# Tuning a nanobody against a bacterial tRNA deaminase

The target is a bacterial tRNA-specific adenosine deaminase, an enzyme that converts adenosine to inosine in transfer RNA.

Target sequence: MNDNYYMRLAMKQAKAAAKEGEVPIGAVIVKNGKVIARAHNRRNASKNAVGHAEVLAIQRACKKTGDWRLSGCTLYVTLEPCVMCLGACYNARLPRVVFGAYDLSGEGCVQLAEQIGTTLNHHLELCGGVEEEACSDMLTEFFKQKRQK

The binder is a 125-residue nanobody.

Starting sequence: QVQLQESGGGLVQAGGSLRLSCAASGRIDDNYVMGWFRQAPGKEREFVATINLRTDVPYYTDSVKGRFTISRDNAKNTVYLQMNSLKPDDTAVYYCAAIDPDIRYGRTARAFDYWGQGTQVTVSS

The site on the target combines loop residues L79, E80 and much of A101 to G108 with helical surfaces from V110 to E114 and from E132 to R147. The nanobody meets it mainly through its CDR2 and CDR3 loops. Numbering runs sequentially along each chain, with no antibody scheme.

All structures here, and all verdicts on binding, are computed rather than measured. Each design is compared with the current lead, the best design up to that point.

## 1. Can tyrosine stand in for arginine at 107?

R107->Y, in the binder's CDR3, brings a large predicted loss. The arginine rests against target Y102 and holds target E132 through a salt bridge and a backbone hydrogen bond. With tyrosine, the model finds no reliable placement for the binder. A rigid, neutral ring may be a poor substitute for a flexible, charged chain here.

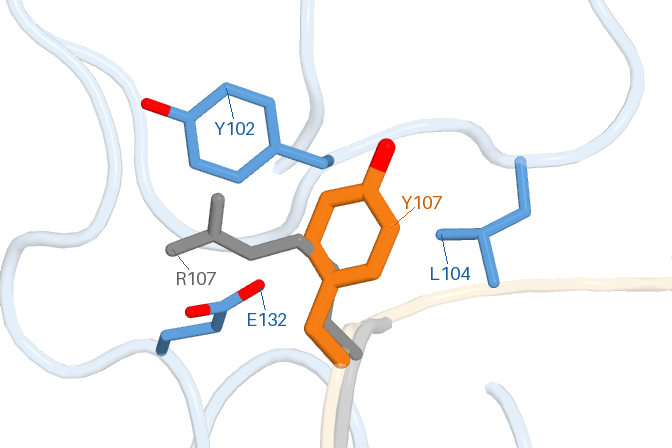
R107->Y beside target Y102, L104 and E132, with the old side chain gray, the new one orange and the target's residues blue. The close-ups each come from a single predicted structure, whose polar contacts are dashed; only those that persist from model to model count as bonds in the text.

## 2. What happens if Y105 loses its hydroxyl?

Predicted affinity is about the same with Y105->F. This CDR3 ring sits among target L79, D103, L139 and F143, while its backbone hydrogen-bonds to target S136. Phenylalanine keeps all of that, suggesting that the hydroxyl adds little in this mostly hydrophobic pocket. Binder P58 loses a backbone hydrogen bond to target Q111 at no evident cost.

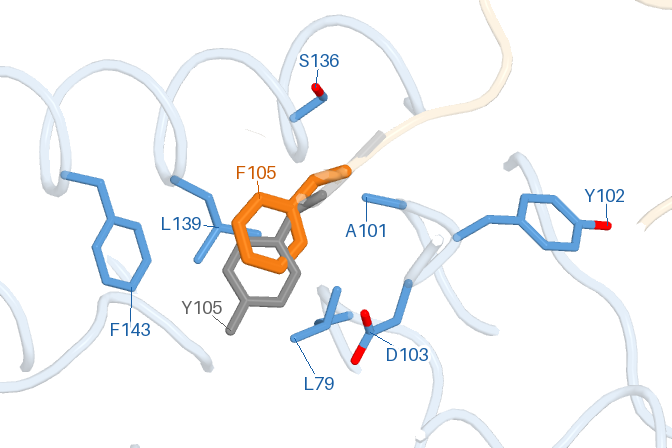
Y105->F among target L79, D103, S136, L139 and F143.

## 3. How does glutamine fare at 103?

I103->Q leaves predicted binding essentially level. The CDR3 isoleucine leans on T140 and K144 of the target helix, whereas glutamine keeps only K144. Both neighbors are polar, which may be why a hydrophobic side chain is dispensable.

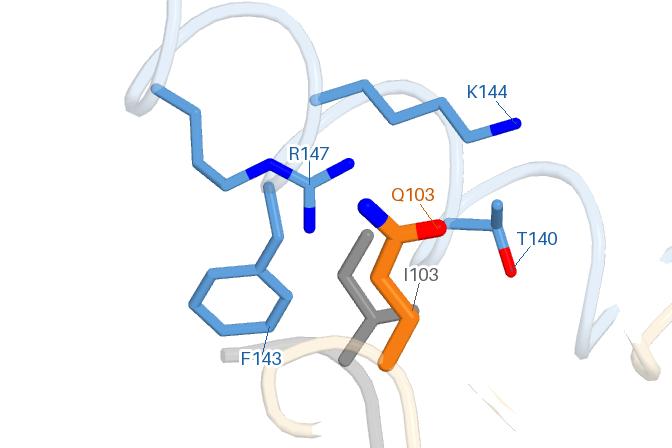
I103->Q near target T140, F143, K144 and R147.

## 4. What does an extra carbon do at 57?

By the model, V57->I makes no real difference. This CDR2 valine touches target G106 and Q111, and the larger isoleucine touches only G106. The added bulk finds no new partner, and the starting design remains the current lead.

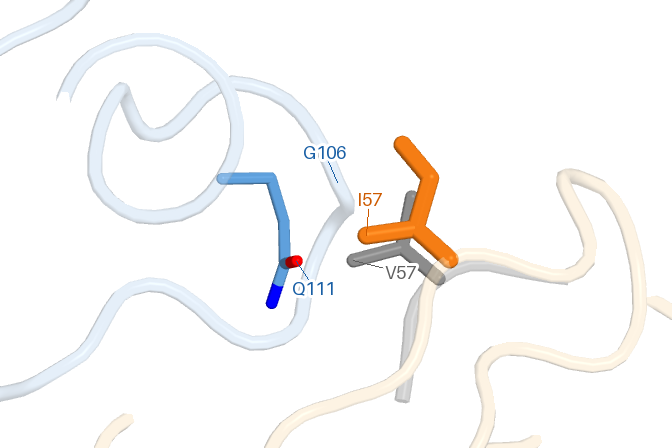
V57->I next to target G106 and Q111.

## 5. What if D102 gives up its charge?

D102->N gives a predicted gain and becomes the current lead. The CDR3 aspartate lies against target R147, while the similarly sized but neutral asparagine only grazes target F143 and R147. Binder V57 and P58 also lose their contacts with target Q111. These thinner contacts do not explain the improvement.

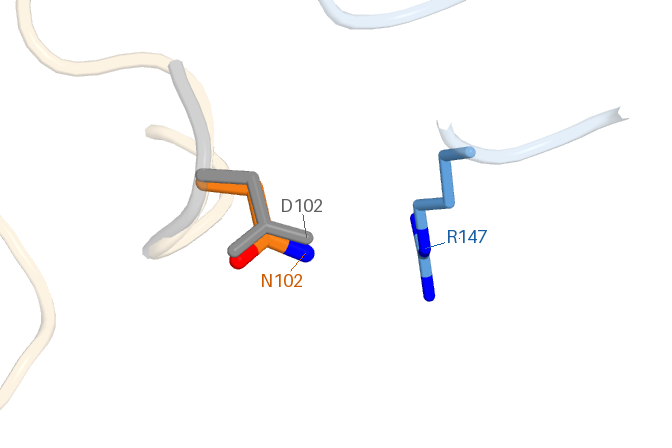
D102->N beside target R147.

## 6. How does asparagine compare with isoleucine at 103?

Adding I103->N leaves predicted affinity about where it was. In the current lead, the isoleucine touches target K144; asparagine merely brushes target T140 and R147. Elsewhere, binder V57 regains target Q111 and binder R107 loses its packing against target E132. The polar group finds no hydrogen-bond partner, and the change is not kept.

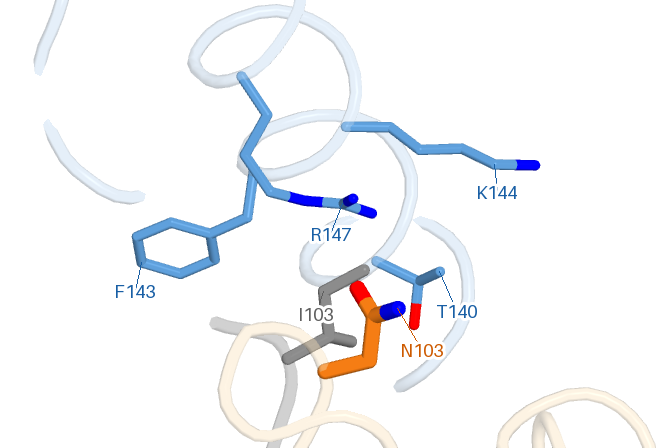
I103->N near target T140, F143, K144 and R147.

## 7. Does the hydroxyl at 105 matter alongside N102?

Y105->F produces neither a predicted gain nor a loss. The ring gives up target D103 but stays against target L79, L139 and F143, with the backbone bond to S136 intact. Binder R107 loses some contact with target E132. Preserving the hydrophobic contacts appears to be enough.

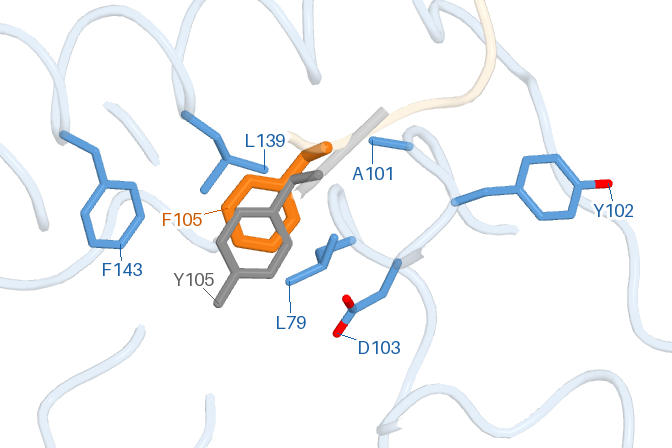
Y105->F among target L79, D103, L139 and F143.

## 8. What does arginine do in place of A111?

Predicted affinity is higher with A111->R, and this design becomes the current lead. The CDR3 alanine hardly reaches target T140. Arginine forms salt bridges with target E133 and D137, lies against S136 and hydrogen-bonds to T140. A long, positive side chain suits this acidic helix face, which probably accounts for the gain.

Other contacts shift too: binder R104 gains contact with target L104 as binder F112 loses it, and binder R107 gives up its salt bridge and packing with target E132.

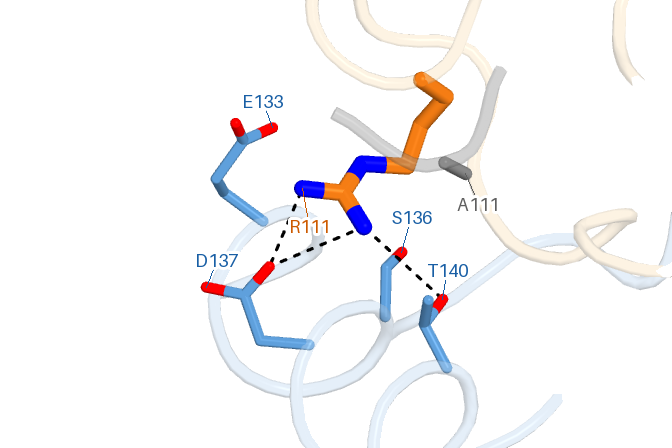
A111->R facing target E133, S136, D137 and T140.

## 9. How does tyrosine fare at 110?

With R110->Y, the binder is far less likely to bind, by the model. This CDR3 arginine forms salt bridges with target E133 and D137. The variant docks differently, putting the tyrosine against target A101, L104, S136 and L139, with a hydrogen bond to the backbone of target Y102. Those contacts belong to a different arrangement, and the original one may depend on the missing charge.

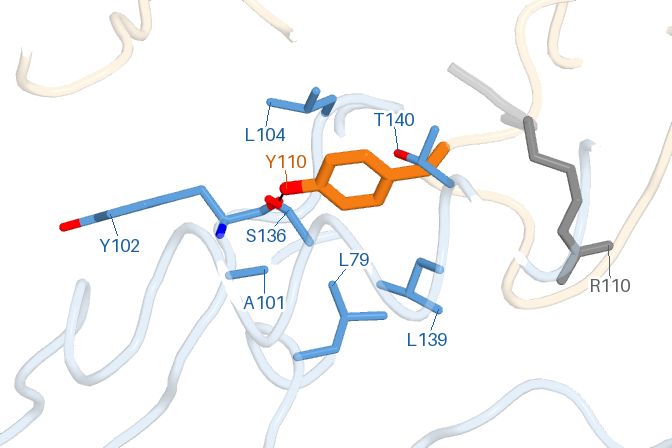
R110->Y near target A101, Y102, L104, S136 and L139, with the old binder laid onto the new pose.

## 10. What happens when G106 gains a ring?

G106->F causes a large predicted loss. The CDR3 glycine makes a backbone-to-backbone hydrogen bond with target Y102, and the variant has no dependable docked structure. Glycine permits close approach and unusual backbone angles, and phenylalanine could interfere with either.

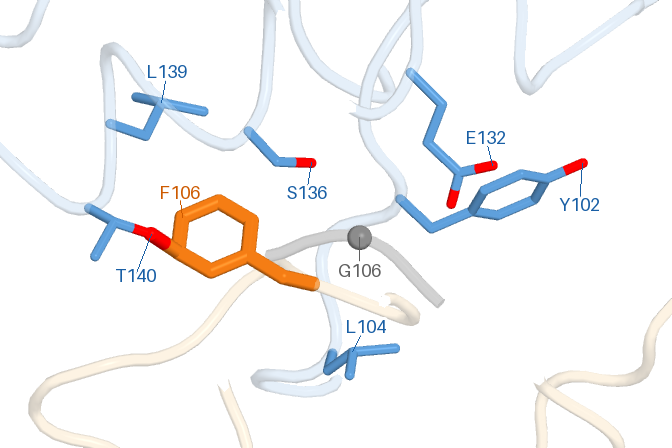
G106->F near target Y102, L104, E132, S136 and L139.

## 11. What if position 105 has no side chain?

Predicted affinity is much lower with Y105->G. The ring's contacts with target L79, D103, L139 and F143 vanish, and glycine only skims target Y102, L104 and S136.

Binder R104 trades its contacts with target L104 and S105, including a backbone hydrogen bond, for contact with target F143 and a salt bridge to target D103. Binder R54 gains a hydrogen bond to the backbone of target S105. Since phenylalanine is tolerated, the ring probably both fills the pocket and steadies the loop.

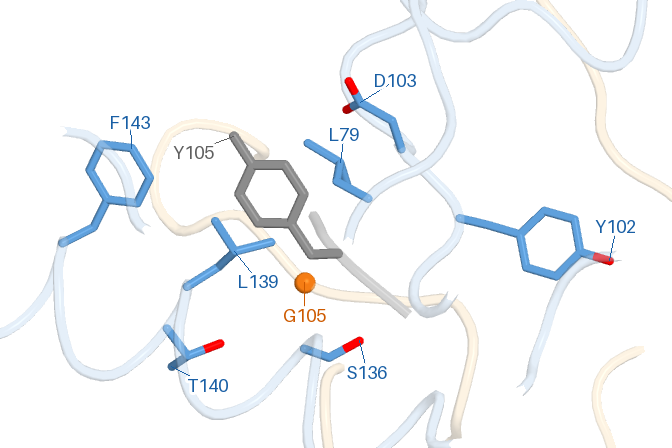
Y105->G among target L79, Y102, D103, S136, L139 and F143.

## 12. Can lysine stand in for arginine at 110?

R110->K leaves predicted binding roughly unchanged. Like arginine, lysine lies along target E133 and forms salt bridges with both E133 and D137. A positive charge on a long chain seems to matter more than the shape of its tip. The current lead keeps its arginine.

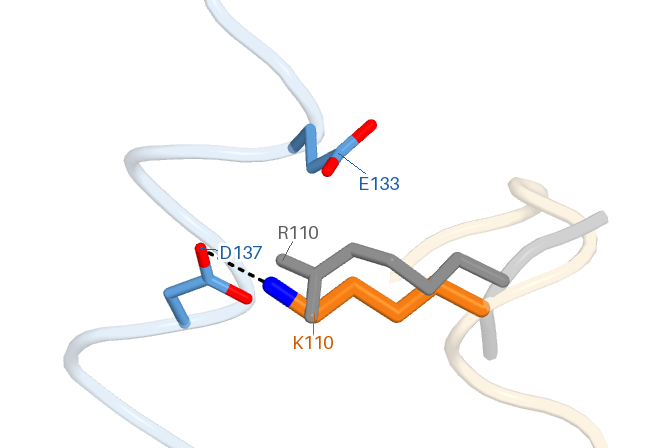
R110->K facing target E133 and D137.

## 13. How does phenylalanine at 105 fare alongside R111?

The model rates Y105->F about equal to the current lead. Both rings contact target L79, D103, L139 and F143, and the backbone bond to target S136 persists. The arginine at binder 111 appears to create no new need for the hydroxyl.

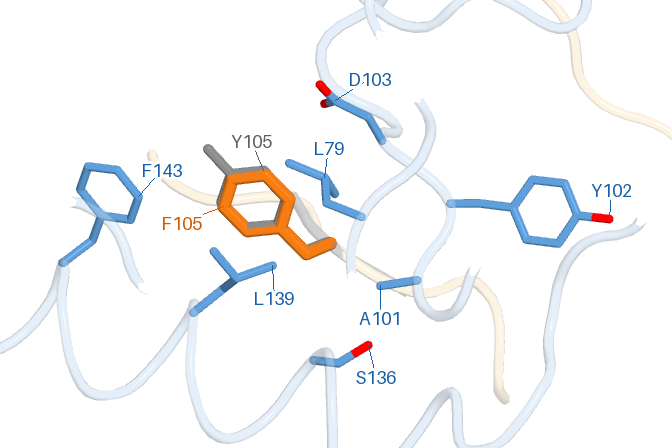
Y105->F among target L79, D103, S136, L139 and F143.

## 14. What does isoleucine do at 110?

A large predicted loss follows R110->I, and the model cannot place the binder with confidence. Short, branched and uncharged, isoleucine cannot reproduce the salt bridges to target E133 and D137. Together with the tyrosine and lysine results, this points to positive charge as the requirement.

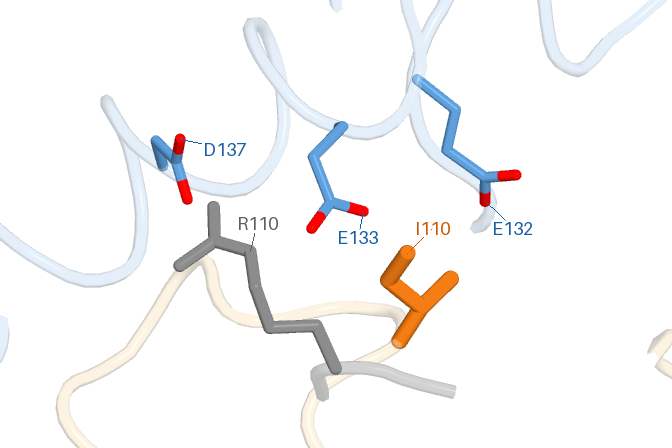
R110->I near target E132, E133 and D137, with the variant laid onto the earlier design's pose.

## 15. How does asparagine at 103 fare alongside R111?

I103->N now yields a predicted gain and joins N102 and R111 in the current lead. Where isoleucine simply rests on target T140, asparagine hydrogen-bonds to it, a natural pairing of amide and hydroxyl.

The same change made no such bond and had no clear effect in design 6. The two backgrounds differ only by A111->R, so that arginine may help position the loop for the new bond.

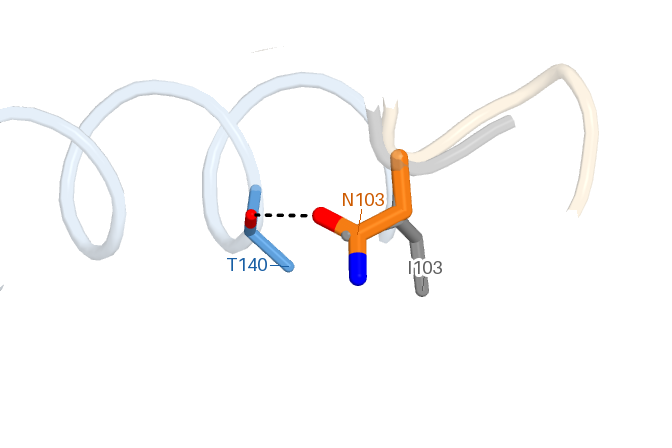
I103->N beside target T140.

## 16. Can lysine take over from Y59?

Y59->K makes the design much less likely to bind, by the model. The CDR2 tyrosine spreads across target E80, Y102, D103, L104 and V110, hydrogen-bonding to E80 and the backbone of D103. Lysine forms a salt bridge with target E80 and a hydrogen bond to Q111, but of the ring's packing partners it keeps only L104.

Binder R54 and R111 gain hydrogen bonds to the target backbone, while binder N103 loses target T140 and binder T108 loses target E132. A salt bridge apparently cannot replace the ring's broad, precise fit.

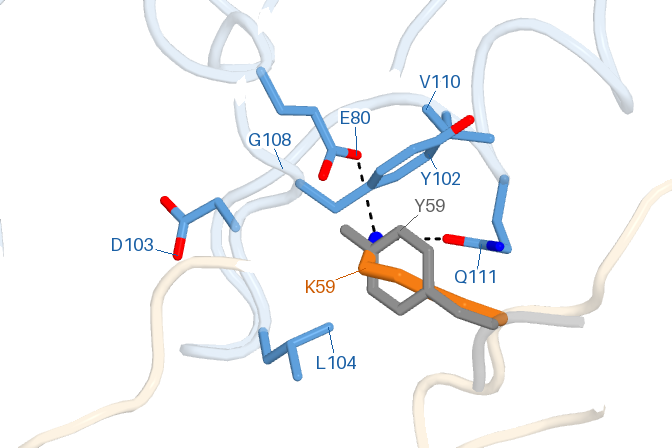
Y59->K among target E80, Y102, D103, L104, V110 and Q111.

## 17. How does tyrosine at 107 fare in the current lead?

Predicted affinity is lower with R107->Y, though the drop is smaller than in design 1. The arginine has no salt bridge to lose here, and tyrosine retains its contacts with target Y102 and L104 and its backbone bond to target E132.

The differences lie elsewhere. Binder Y59 loses its hold on target E80 and its bond to the backbone of target D103, while binder V57 and I99 pick up target Q111 and L104, respectively. The new ring may cost affinity by disturbing Y59.

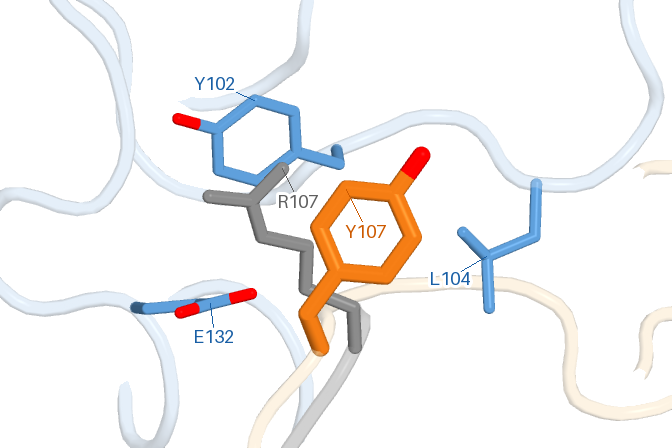
R107->Y beside target Y102, L104 and E132.

## 18. Does the hydroxyl at 105 matter alongside N103?

Y105->F has little effect on predicted affinity and is not kept. The ring still meets target L79, L139 and F143, and the backbone bond to target S136 remains. Both this ring and binder Y59 lose contact with target D103. Binder N103 also loses its hydrogen bond to target T140, which cautions against crediting that bond alone for the gain in design 15.

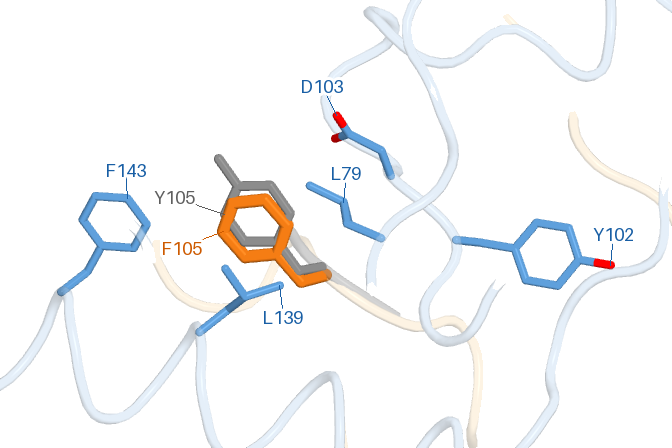
Y105->F among target L79, Y102, D103, L139 and F143.

## What does this target want from a binder?

The best design is number 15, carrying D102->N, A111->R and I103->N. Its predicted affinity is far higher than that of the starting nanobody, and its interface is modelled with confidence.

Final sequence: QVQLQESGGGLVQAGGSLRLSCAASGRIDDNYVMGWFRQAPGKEREFVATINLRTDVPYYTDSVKGRFTISRDNAKNTVYLQMNSLKPDDTAVYYCAAIDPNNRYGRTARRFDYWGQGTQVTVSS

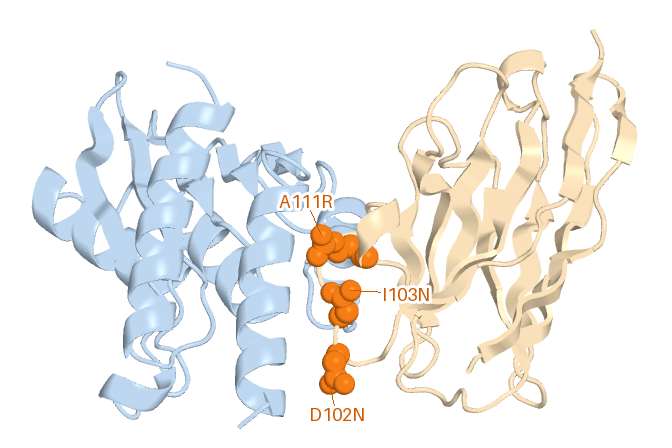
The final complex, with the target pale blue, the binder pale orange and the side chains that differ from the start as orange spheres.

The predictions favor two aromatic anchors. Binder 105 needs a ring, tyrosine or phenylalanine, in the pocket formed by target L79, L139 and F143. Binder Y59 covers the target's loop residues while hydrogen-bonding to E80 and the D103 backbone. Binder R104 and G106 pair backbone to backbone with target L104 and Y102, and arginine is preferred over tyrosine at binder 107.

Along the helix, the model favors long, positive side chains facing target E133 and D137: arginine or lysine at binder 110, and arginine at 111. It also prefers asparagine at binder 102 and, once R111 is present, at 103 beside target T140.

The changes to avoid, by these predictions, are removing the ring at binder 59 or 105, replacing the charge at 110 with a hydrophobic or aromatic side chain, and introducing a ring at 106 or 107.